Designing a minibinder against RNA polymerase subunit omega

The site on the omega subunit of Shewanella frigidimarina DNA-directed RNA polymerase posed a problem of mixed chemistry: a binder had to cover a nonpolar helical surface while accommodating the charged side chains around it.

Target sequence: MARVTVEDAVNKIGNRFDMILVAARRARQIAVQGKEPMVDEMNDKPTVVALREIELGLVTSNTLDADERQTVREREAAEIAAVAAIAEGRVL

Starting 70-residue binder: SEDELEEQIRRQVRELVRHFGPDVPIDDIDIEILVDIIFRVLGHDVEDQEELLRRLDDYIERFLRRYRRQ

Structure prediction before any mutation:
Amino acid sequence: MARVTVEDAVNKIGNRFDMILVAARRARQIAVQGKEPMVDEMNDKPTVVALREIELGLVTSNTLDADERQTVREREAAEIAAVAAIAEGRVL
Amino acid sequence: SEDELEEQIRRQVRELVRHFGPDVPIDDIDIEILVDIIFRVLGHDVEDQEELLRRLDDYIERFLRRYRRQ
């Protein structure tokens, strides 16, 4: 059986902290923003659901960042379209 | 003990949320999300819990700043 060294523990802690942030962001999407879970909830809390999604590789920091970028792009596109429709009044 | 770890985590989360309170739309649901996740992730780590708790403030702050208004 291998003992955990300080260097190994630091590496694990880094991954664990990243997991905490990813899980918290995802759990908030489910619990606060009403986003659909990607797995069967099985009467679990959003925090547990988020951790299961992460364990299955369905949610990562990259997927959350991409989701946020897409949301920003959709909002910007809608704003541009709304402004353009008002300013032009012309239909094509 | 793990009971003491969870209580320490709860105190750290509550204190940071209180510091950001008016600037961050964080309520009891978000606090319980953070505490539950942190405890589940850190509760099995047997190495250097003081270092983990020290680093935890940075990560909680980064989470709270993501939702900070203005």
């Amino acid at each position: 059986m291998a003992r955990v060294t300080v260097e190994d523990a630091v590496n694990k802690i880094g991954n664990r902290f990243d997991m905490i942030l990813v899980a918290a962001r995802r759990a908030r999407q489910i619990a606060v923003q009403g986003k659909e879970p990607m797995v069967d909830e099985m009467n679990d809390k959003p925090t547990v659901v988020a951790l299961r999604e992460i364990e299955l590789g369905l949610v990562t920091s990259n997927t959350l960042d991409a989701d946020e970028r897409q949301t920003v792009r959709e909002r910007e596109a809608a704003e541009i379209a709304a402004v353009a429709a008002i300013a032009e009044g012309r239909v094509l | 003990s793990e009971d003491e770890l969870e209580e320490q985590i709860r105190r750290q989360v509550r204190e940071l949320v209180r510091h950001f309170g008016p600037d961050v739309p964080i309520d009891d649901i978000d606090i319980e999300i953070l505490v539950d996740i942190i405890f589940r992730v850190l509760g099995h780590d047997v190495e250097d819990q003081e270092e983990l708790l020290r680093r935890l403030d940075d990560y909680i702050e980064r989470f709270l700043r993501r939702y900070r208004r203005q």

All structures and outcomes were computed rather than measured, with binding inferred from models of each complex. Each candidate was made from the best design so far, called the template, and its substitutions were carried forward only where stated.

1. I33F+R66N changed binder Ile33, which lay against target Ala24, Ala27 and Thr47, and binder Arg66, which paired with target Glu68 and rested on Arg25 despite their like charges. The predicted effect on binding was a large reduction. No reliable pose emerged. Crowding by the phenyl ring or loss of the salt bridge could have been responsible.

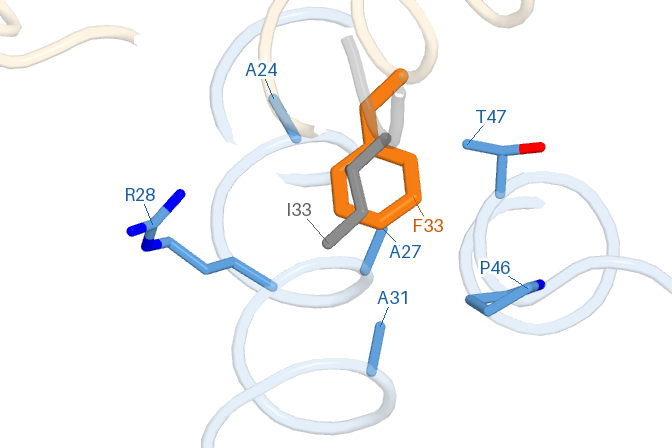
I33F is shown near target Ala24, Ala27 and Thr47, with the old side chain gray, the new one orange and target residues blue. These views use one predicted model apiece and draw its polar contacts as dashes; the text counts only contacts that most of the models share.

2. Y59T replaced a binder tyrosine that leaned on target Phe17. This candidate was predicted to bind far better and became the template. Thr59 touched target Ile20 instead, and binder Leu42 now reached Phe17, although binder Asp30 stopped packing against target Arg28. The smaller side chain probably let the nonpolar surfaces settle together.

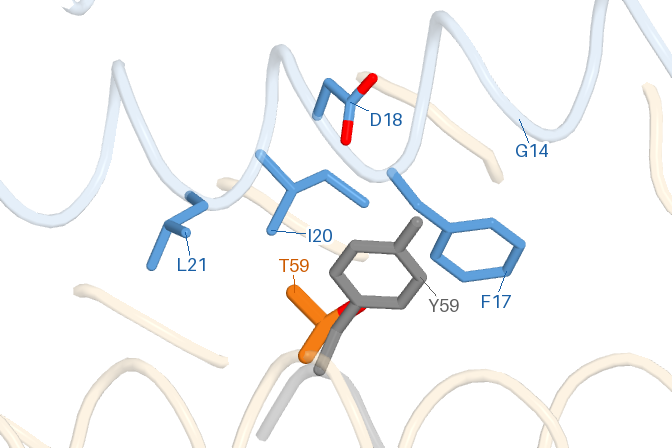
Y59T is shown with target Phe17, Ile20 and Leu21.

3. V41Q altered a binder valine nestled against target Arg16, Met19 and Ile20. The substitution seemed to hurt modelled binding badly. The binder could not be placed with confidence, plausibly because a polar amide is costly to bury among nonpolar groups.

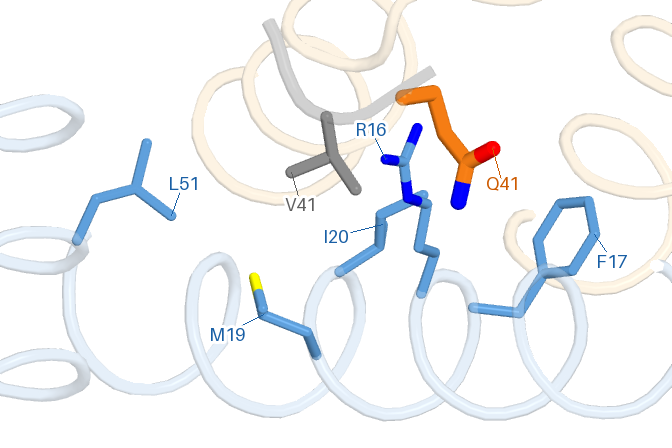
V41Q is laid onto the earlier pose beside target Arg16, Met19 and Ile20.

4. F63N+R66I removed binder Phe63, which covered target Leu21, Ala24 and Arg25, and binder Arg66, then paired with target Asp65 and Glu68. The candidate performed far worse than the template in prediction. It had no dependable pose. Aromatic packing and charge pairing were given up together, so their costs could not be separated.

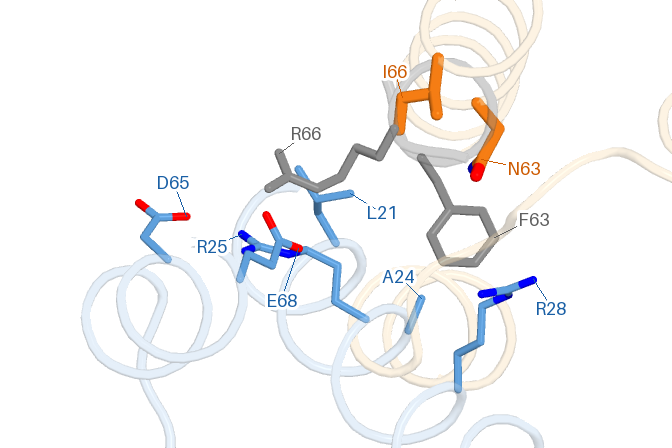
F63N+R66I is laid onto the earlier pose near target Leu21, Ala24, Arg25, Asp65 and Glu68.

5. R66E, on its own, reversed the binder charge beside target Arg25, Asp65 and Glu68. The computed effect was a large reduction in binding. Glu66 found no steady partner, binder Phe63 left Arg25, and binder Pro25 lost its backbone hydrogen bond to target Arg28. The target's acidic residues apparently mattered more here than its nearby arginine.

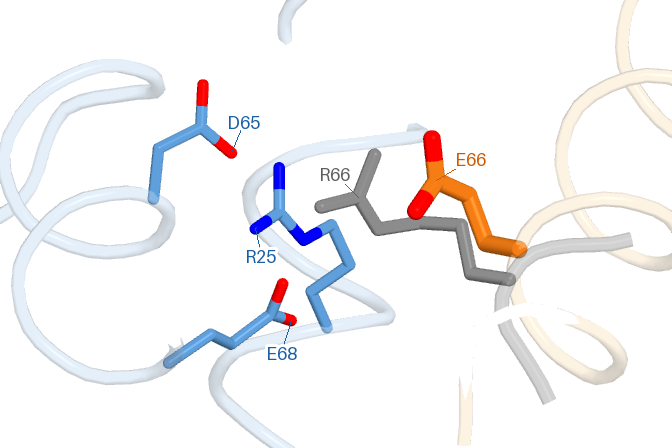
R66E is shown with target Arg25, Asp65 and Glu68.

6. V41W enlarged the binder valine seated on target Arg16, Met19 and Ile20. The candidate was expected to bind far worse. Trp41 kept those neighbours, reached target Leu51 and made a backbone hydrogen bond to Arg16. Binder Thr59 gained target Leu21, but binder Leu42 lost Ile20. Despite its added contacts, the indole probably disturbed a close fit.

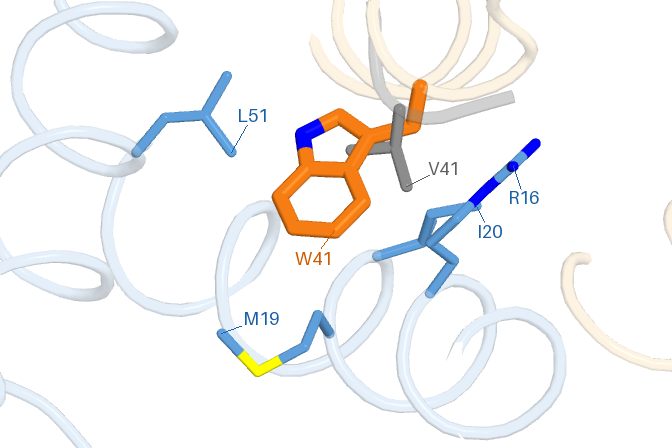
V41W is shown with target Arg16, Met19, Ile20 and Leu51.

7. D30L+L56E replaced binder Asp30, salt-bridged to target Arg28, and binder Leu56, which contacted target Phe17. The pair seemed to hurt predicted binding severely. The binder adopted a different pose, with Leu30 on target Leu21 and Ala24 and Glu56 on target Val48. Losing an ion pair, putting charge beside a phenyl ring, or both may have disfavored the original arrangement.

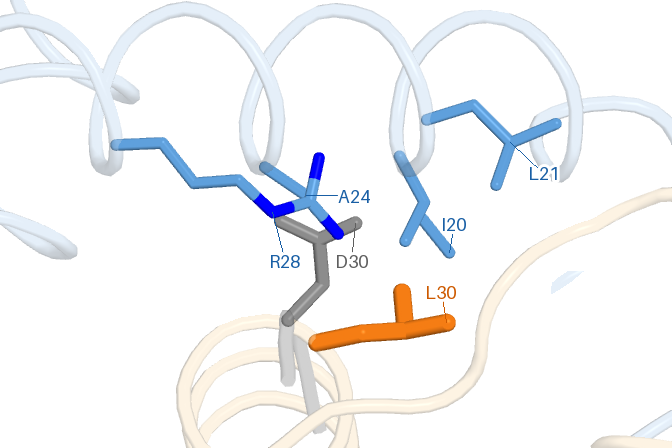
D30L is shown near target Leu21, Ala24 and Arg28, with the old binder laid onto the new pose.

8. L52V shortened another binder leucine touching target Phe17. In the models, this candidate performed about on par with the template, which was retained. Val52 only grazed the ring, suggesting that close contact from this position was dispensable.

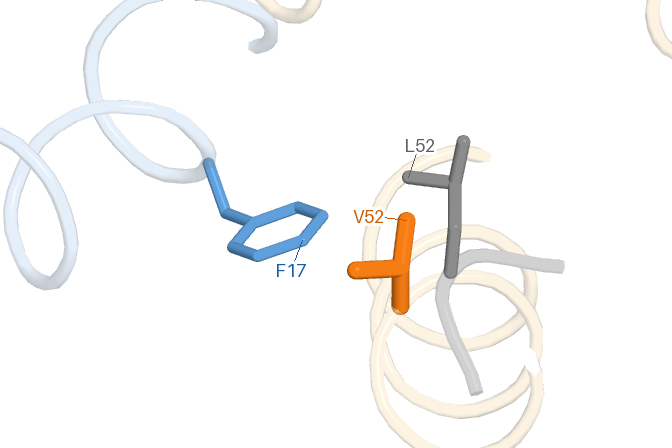
L52V is shown with target Phe17.

9. D45Y replaced the binder aspartate that formed a salt bridge with target Arg16. The effect on predicted binding was a reduction. Tyr45 lay against target Lys12 and Arg16 and hydrogen-bonded to Lys12, but these contacts apparently did not repay the lost charge pairing.

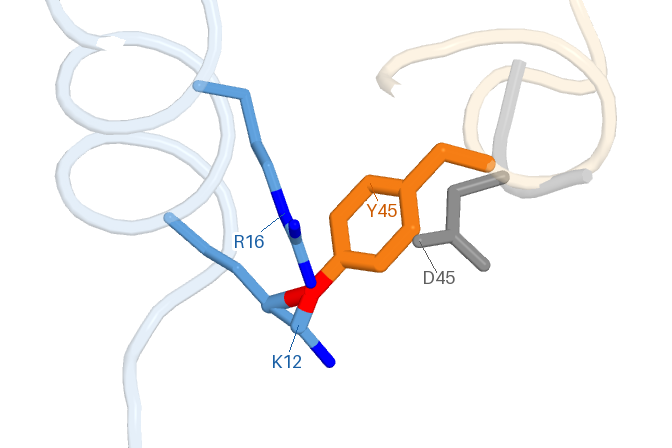
D45Y is shown with target Lys12 and Arg16.

10. I38Y exchanged a binder isoleucine resting on target Ile20. The candidate was computed to bind worse. Tyr38 kept Ile20 and added target Phe17, so the contacts alone did not explain the decline. A bulky phenol may have fitted less comfortably there.

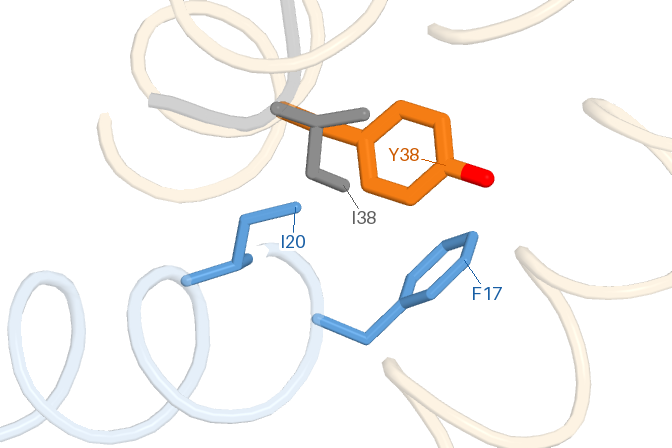
I38Y is shown with target Phe17 and Ile20.

11. L34G+E47R changed binder Leu34, which just brushed target Ala24, and binder Glu47, which had no stable target partner. The substitutions seemed to hurt greatly in prediction. No convincing pose was found. Glycine may have destabilized the binder's second helix or its core, though the charge reversal could also have contributed.

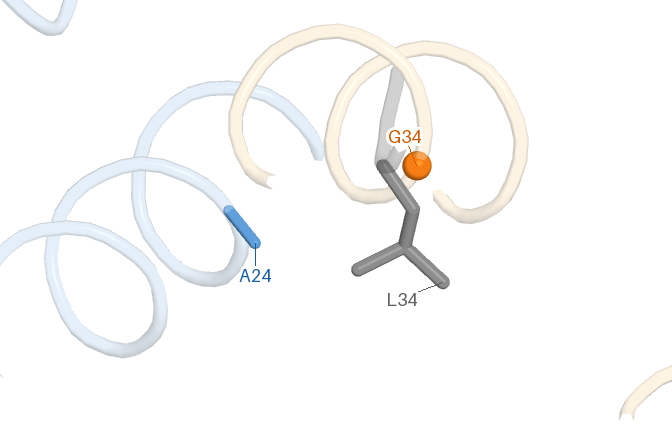
L34G is laid onto the earlier pose beside target Ala24.

12. L56V trimmed a binder leucine lying against target Phe17. The candidate's predicted performance was worse than the template's. Val56 still touched Phe17, and binder Asp30 regained packing with target Arg28, leaving no obvious cause among the contacts. Valine's shorter reach or lower helix propensity might have mattered.

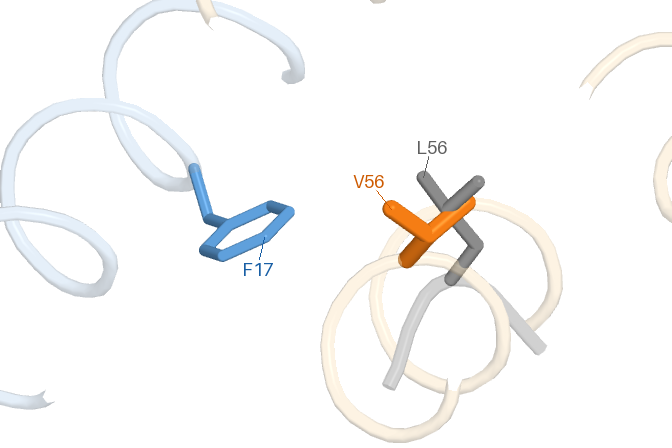
L56V is shown with target Phe17.

13. E6Y+V46I altered two binder residues without steady target contacts. The effect on computed binding was an improvement, and both substitutions entered the template. Neither new side chain engaged the target, but binder Asp36 gained a salt bridge to target Lys45, while binder Pro25 lost its backbone hydrogen bond to target Arg28. The benefit was presumably indirect and could not be assigned to either substitution.

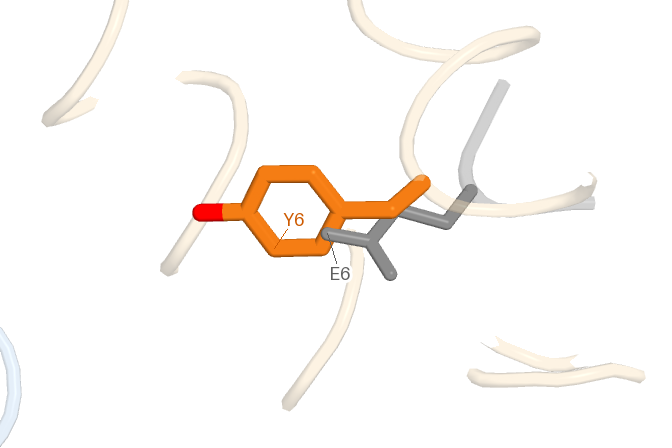
E6Y is shown with no target residue close enough to be drawn.

14. R62A+F63Y changed binder Arg62, which touched target Leu21, and binder Phe63, which touched target Leu21 and Ala24. The candidate was predicted to bind worse. Ala62 still met Leu21, whereas Tyr63 left it and lay on target Ala24 and Arg25. Either substitution could have thinned the cover over Leu21.

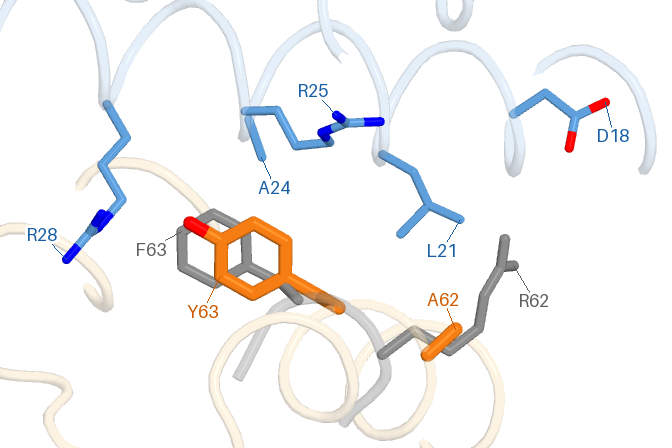
R62A+F63Y is shown with target Leu21, Ala24 and Arg25.

15. I37L+Y67R replaced binder Ile37, set among target Ile20, Ala23, Ala24 and Thr47, and binder Tyr67, which lay along target Arg28. Together they seemed to do little to modelled binding, and the template stood. Leu37 added target Leu51, while Arg67 brought like charge near Arg28. Binder Asp27, Ile29 and Val41 gained target Arg28, Val32 and Leu51, respectively, but binder Leu56 and Thr59 lost target Phe17 and Ile20. Gains and losses may have cancelled.

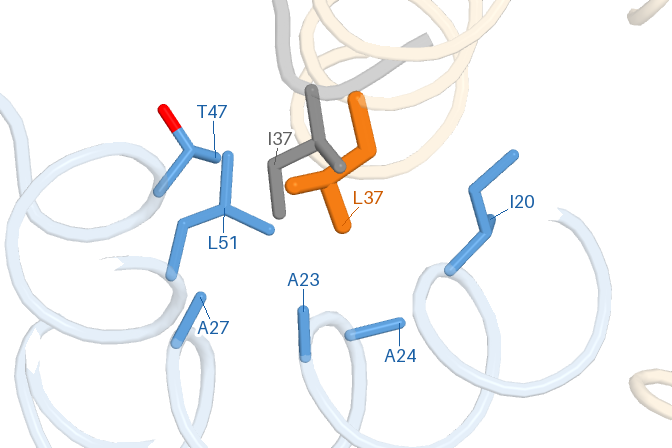
I37L is shown with target Ile20, Ala23, Ala24, Thr47 and Leu51.

16. R62A, now alone, truncated the binder arginine lying on target Leu21. The candidate performed worse than the template in the calculations. Ala62 scarcely reached Leu21, suggesting that arginine's long aliphatic stem had supplied useful packing.

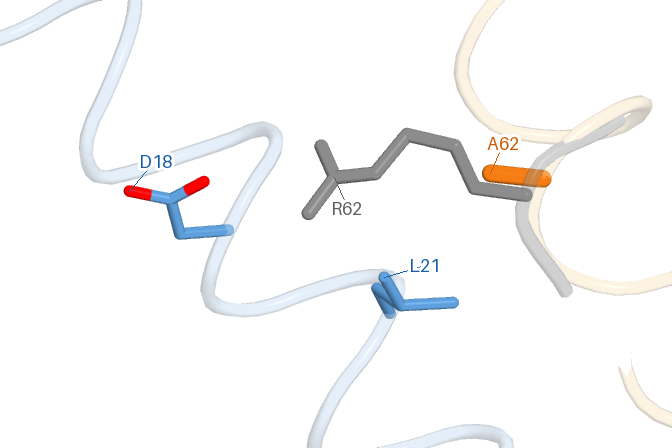
R62A is shown with target Asp18 and Leu21.

17. R66E recurred in the newer template, where binder Arg66 rested on target Arg25 and paired with Glu68. The predicted effect was a reduction in binding. Glu66 again made no lasting contact. Binder Gln70 gained a hydrogen bond to target Arg28, and binder Leu56 lost target Phe17. The broken salt bridge was the likeliest cause in both backgrounds.

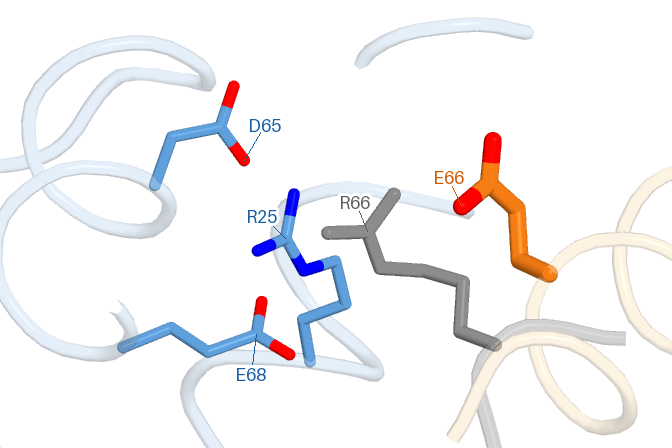
R66E is shown beside target Arg25, Asp65 and Glu68.

18. I29T+I37L changed binder Ile29, which skimmed target Ala31 and Val32, and binder Ile37, which contacted target Ile20, Ala23, Ala24 and Thr47. The candidate was expected to bind worse. Thr29 stayed marginal, Leu37 traded Ile20 for target Leu51, and binder Thr59 also lost Ile20. Poorer burial of Ile20 was a plausible reason, although neither substitution was tested alone.

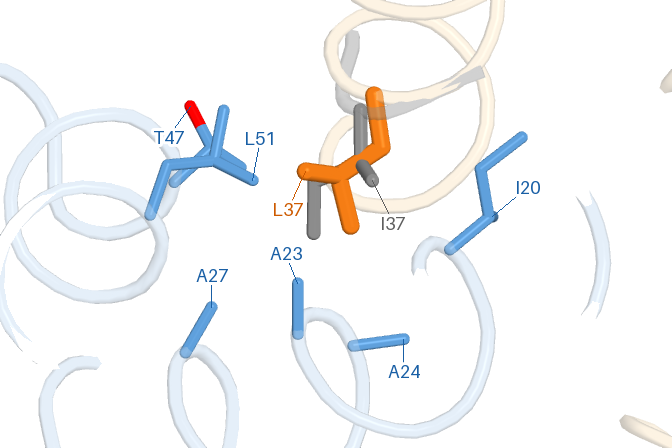
I37L is shown among target Ile20, Ala23, Ala24, Thr47 and Leu51.

19. I38N+Y67R replaced binder Ile38, on target Ile20, and binder Tyr67, on target Arg28. The pair seemed to hurt computed binding greatly. The pose shifted, Asn38 hardly met Ile20, and Arg67 sat near the like-charged Arg28. Binder Leu42, Leu52 and Leu56 all lost target Phe17. Because Y67R had been tolerated alongside I37L, the polar asparagine was a reasonable suspect, but its effect was not isolated.

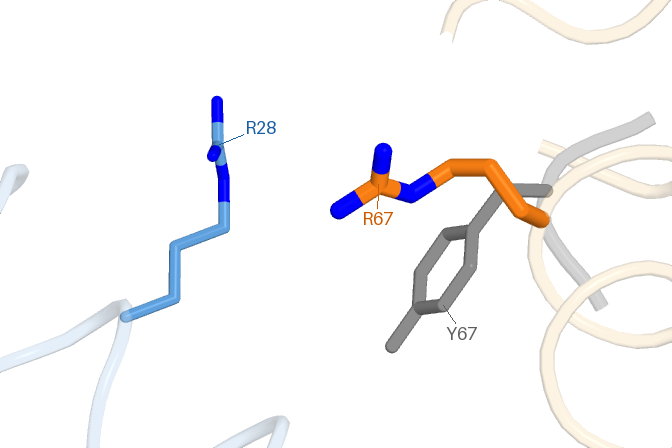
Y67R is shown near target Arg28, with the old binder laid onto the new pose.

The best design was candidate 13, carrying E6Y+V46I+Y59T. It had a confidently modelled interface and was predicted to bind far better than the starting binder.

Final sequence: SEDELYEQIRRQVRELVRHFGPDVPIDDIDIEILVDIIFRVLGHDIEDQEELLRRLDDTIERFLRRYRRQ

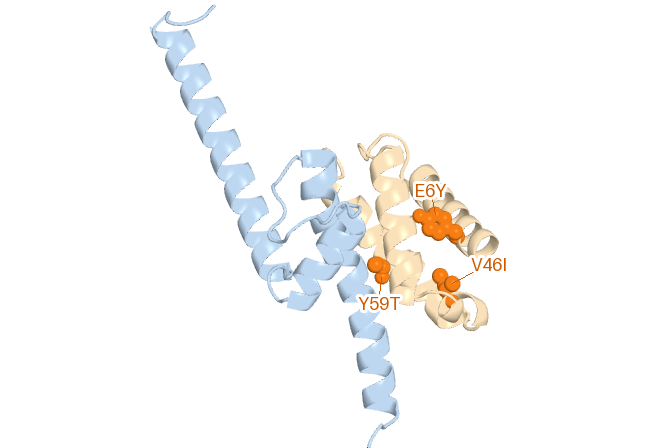
The final complex is shown with the target pale blue, the binder pale orange and side chains that differ from the start as orange spheres.

The predictions favored a close nonpolar fit over target Phe17, Ile20, Leu21 and Ala24. On the binder, that meant aliphatic side chains at Ile33, Ile37, Ile38, Val41 and Leu42, leucine at 56, and a small threonine in place of tyrosine at 59. Binder Phe63 and the long stem of Arg62 covered target Leu21, while binder position 52 tolerated valine.

Around that core, the models favored complementary charges, with binder Asp30, Asp36, Asp45 and Arg66 facing target Arg28, Lys45, Arg16 and Glu68, respectively. They disfavored large aromatics at binder positions 38 and 41, glutamine at 41, tyrosine at 45, shorter side chains at 56 and 62, and an acid at 66. Glycine in the second helix and polar replacements at 38, 56 or 63 also looked risky, though only from paired substitutions. Added contacts alone were a poor guide to predicted binding.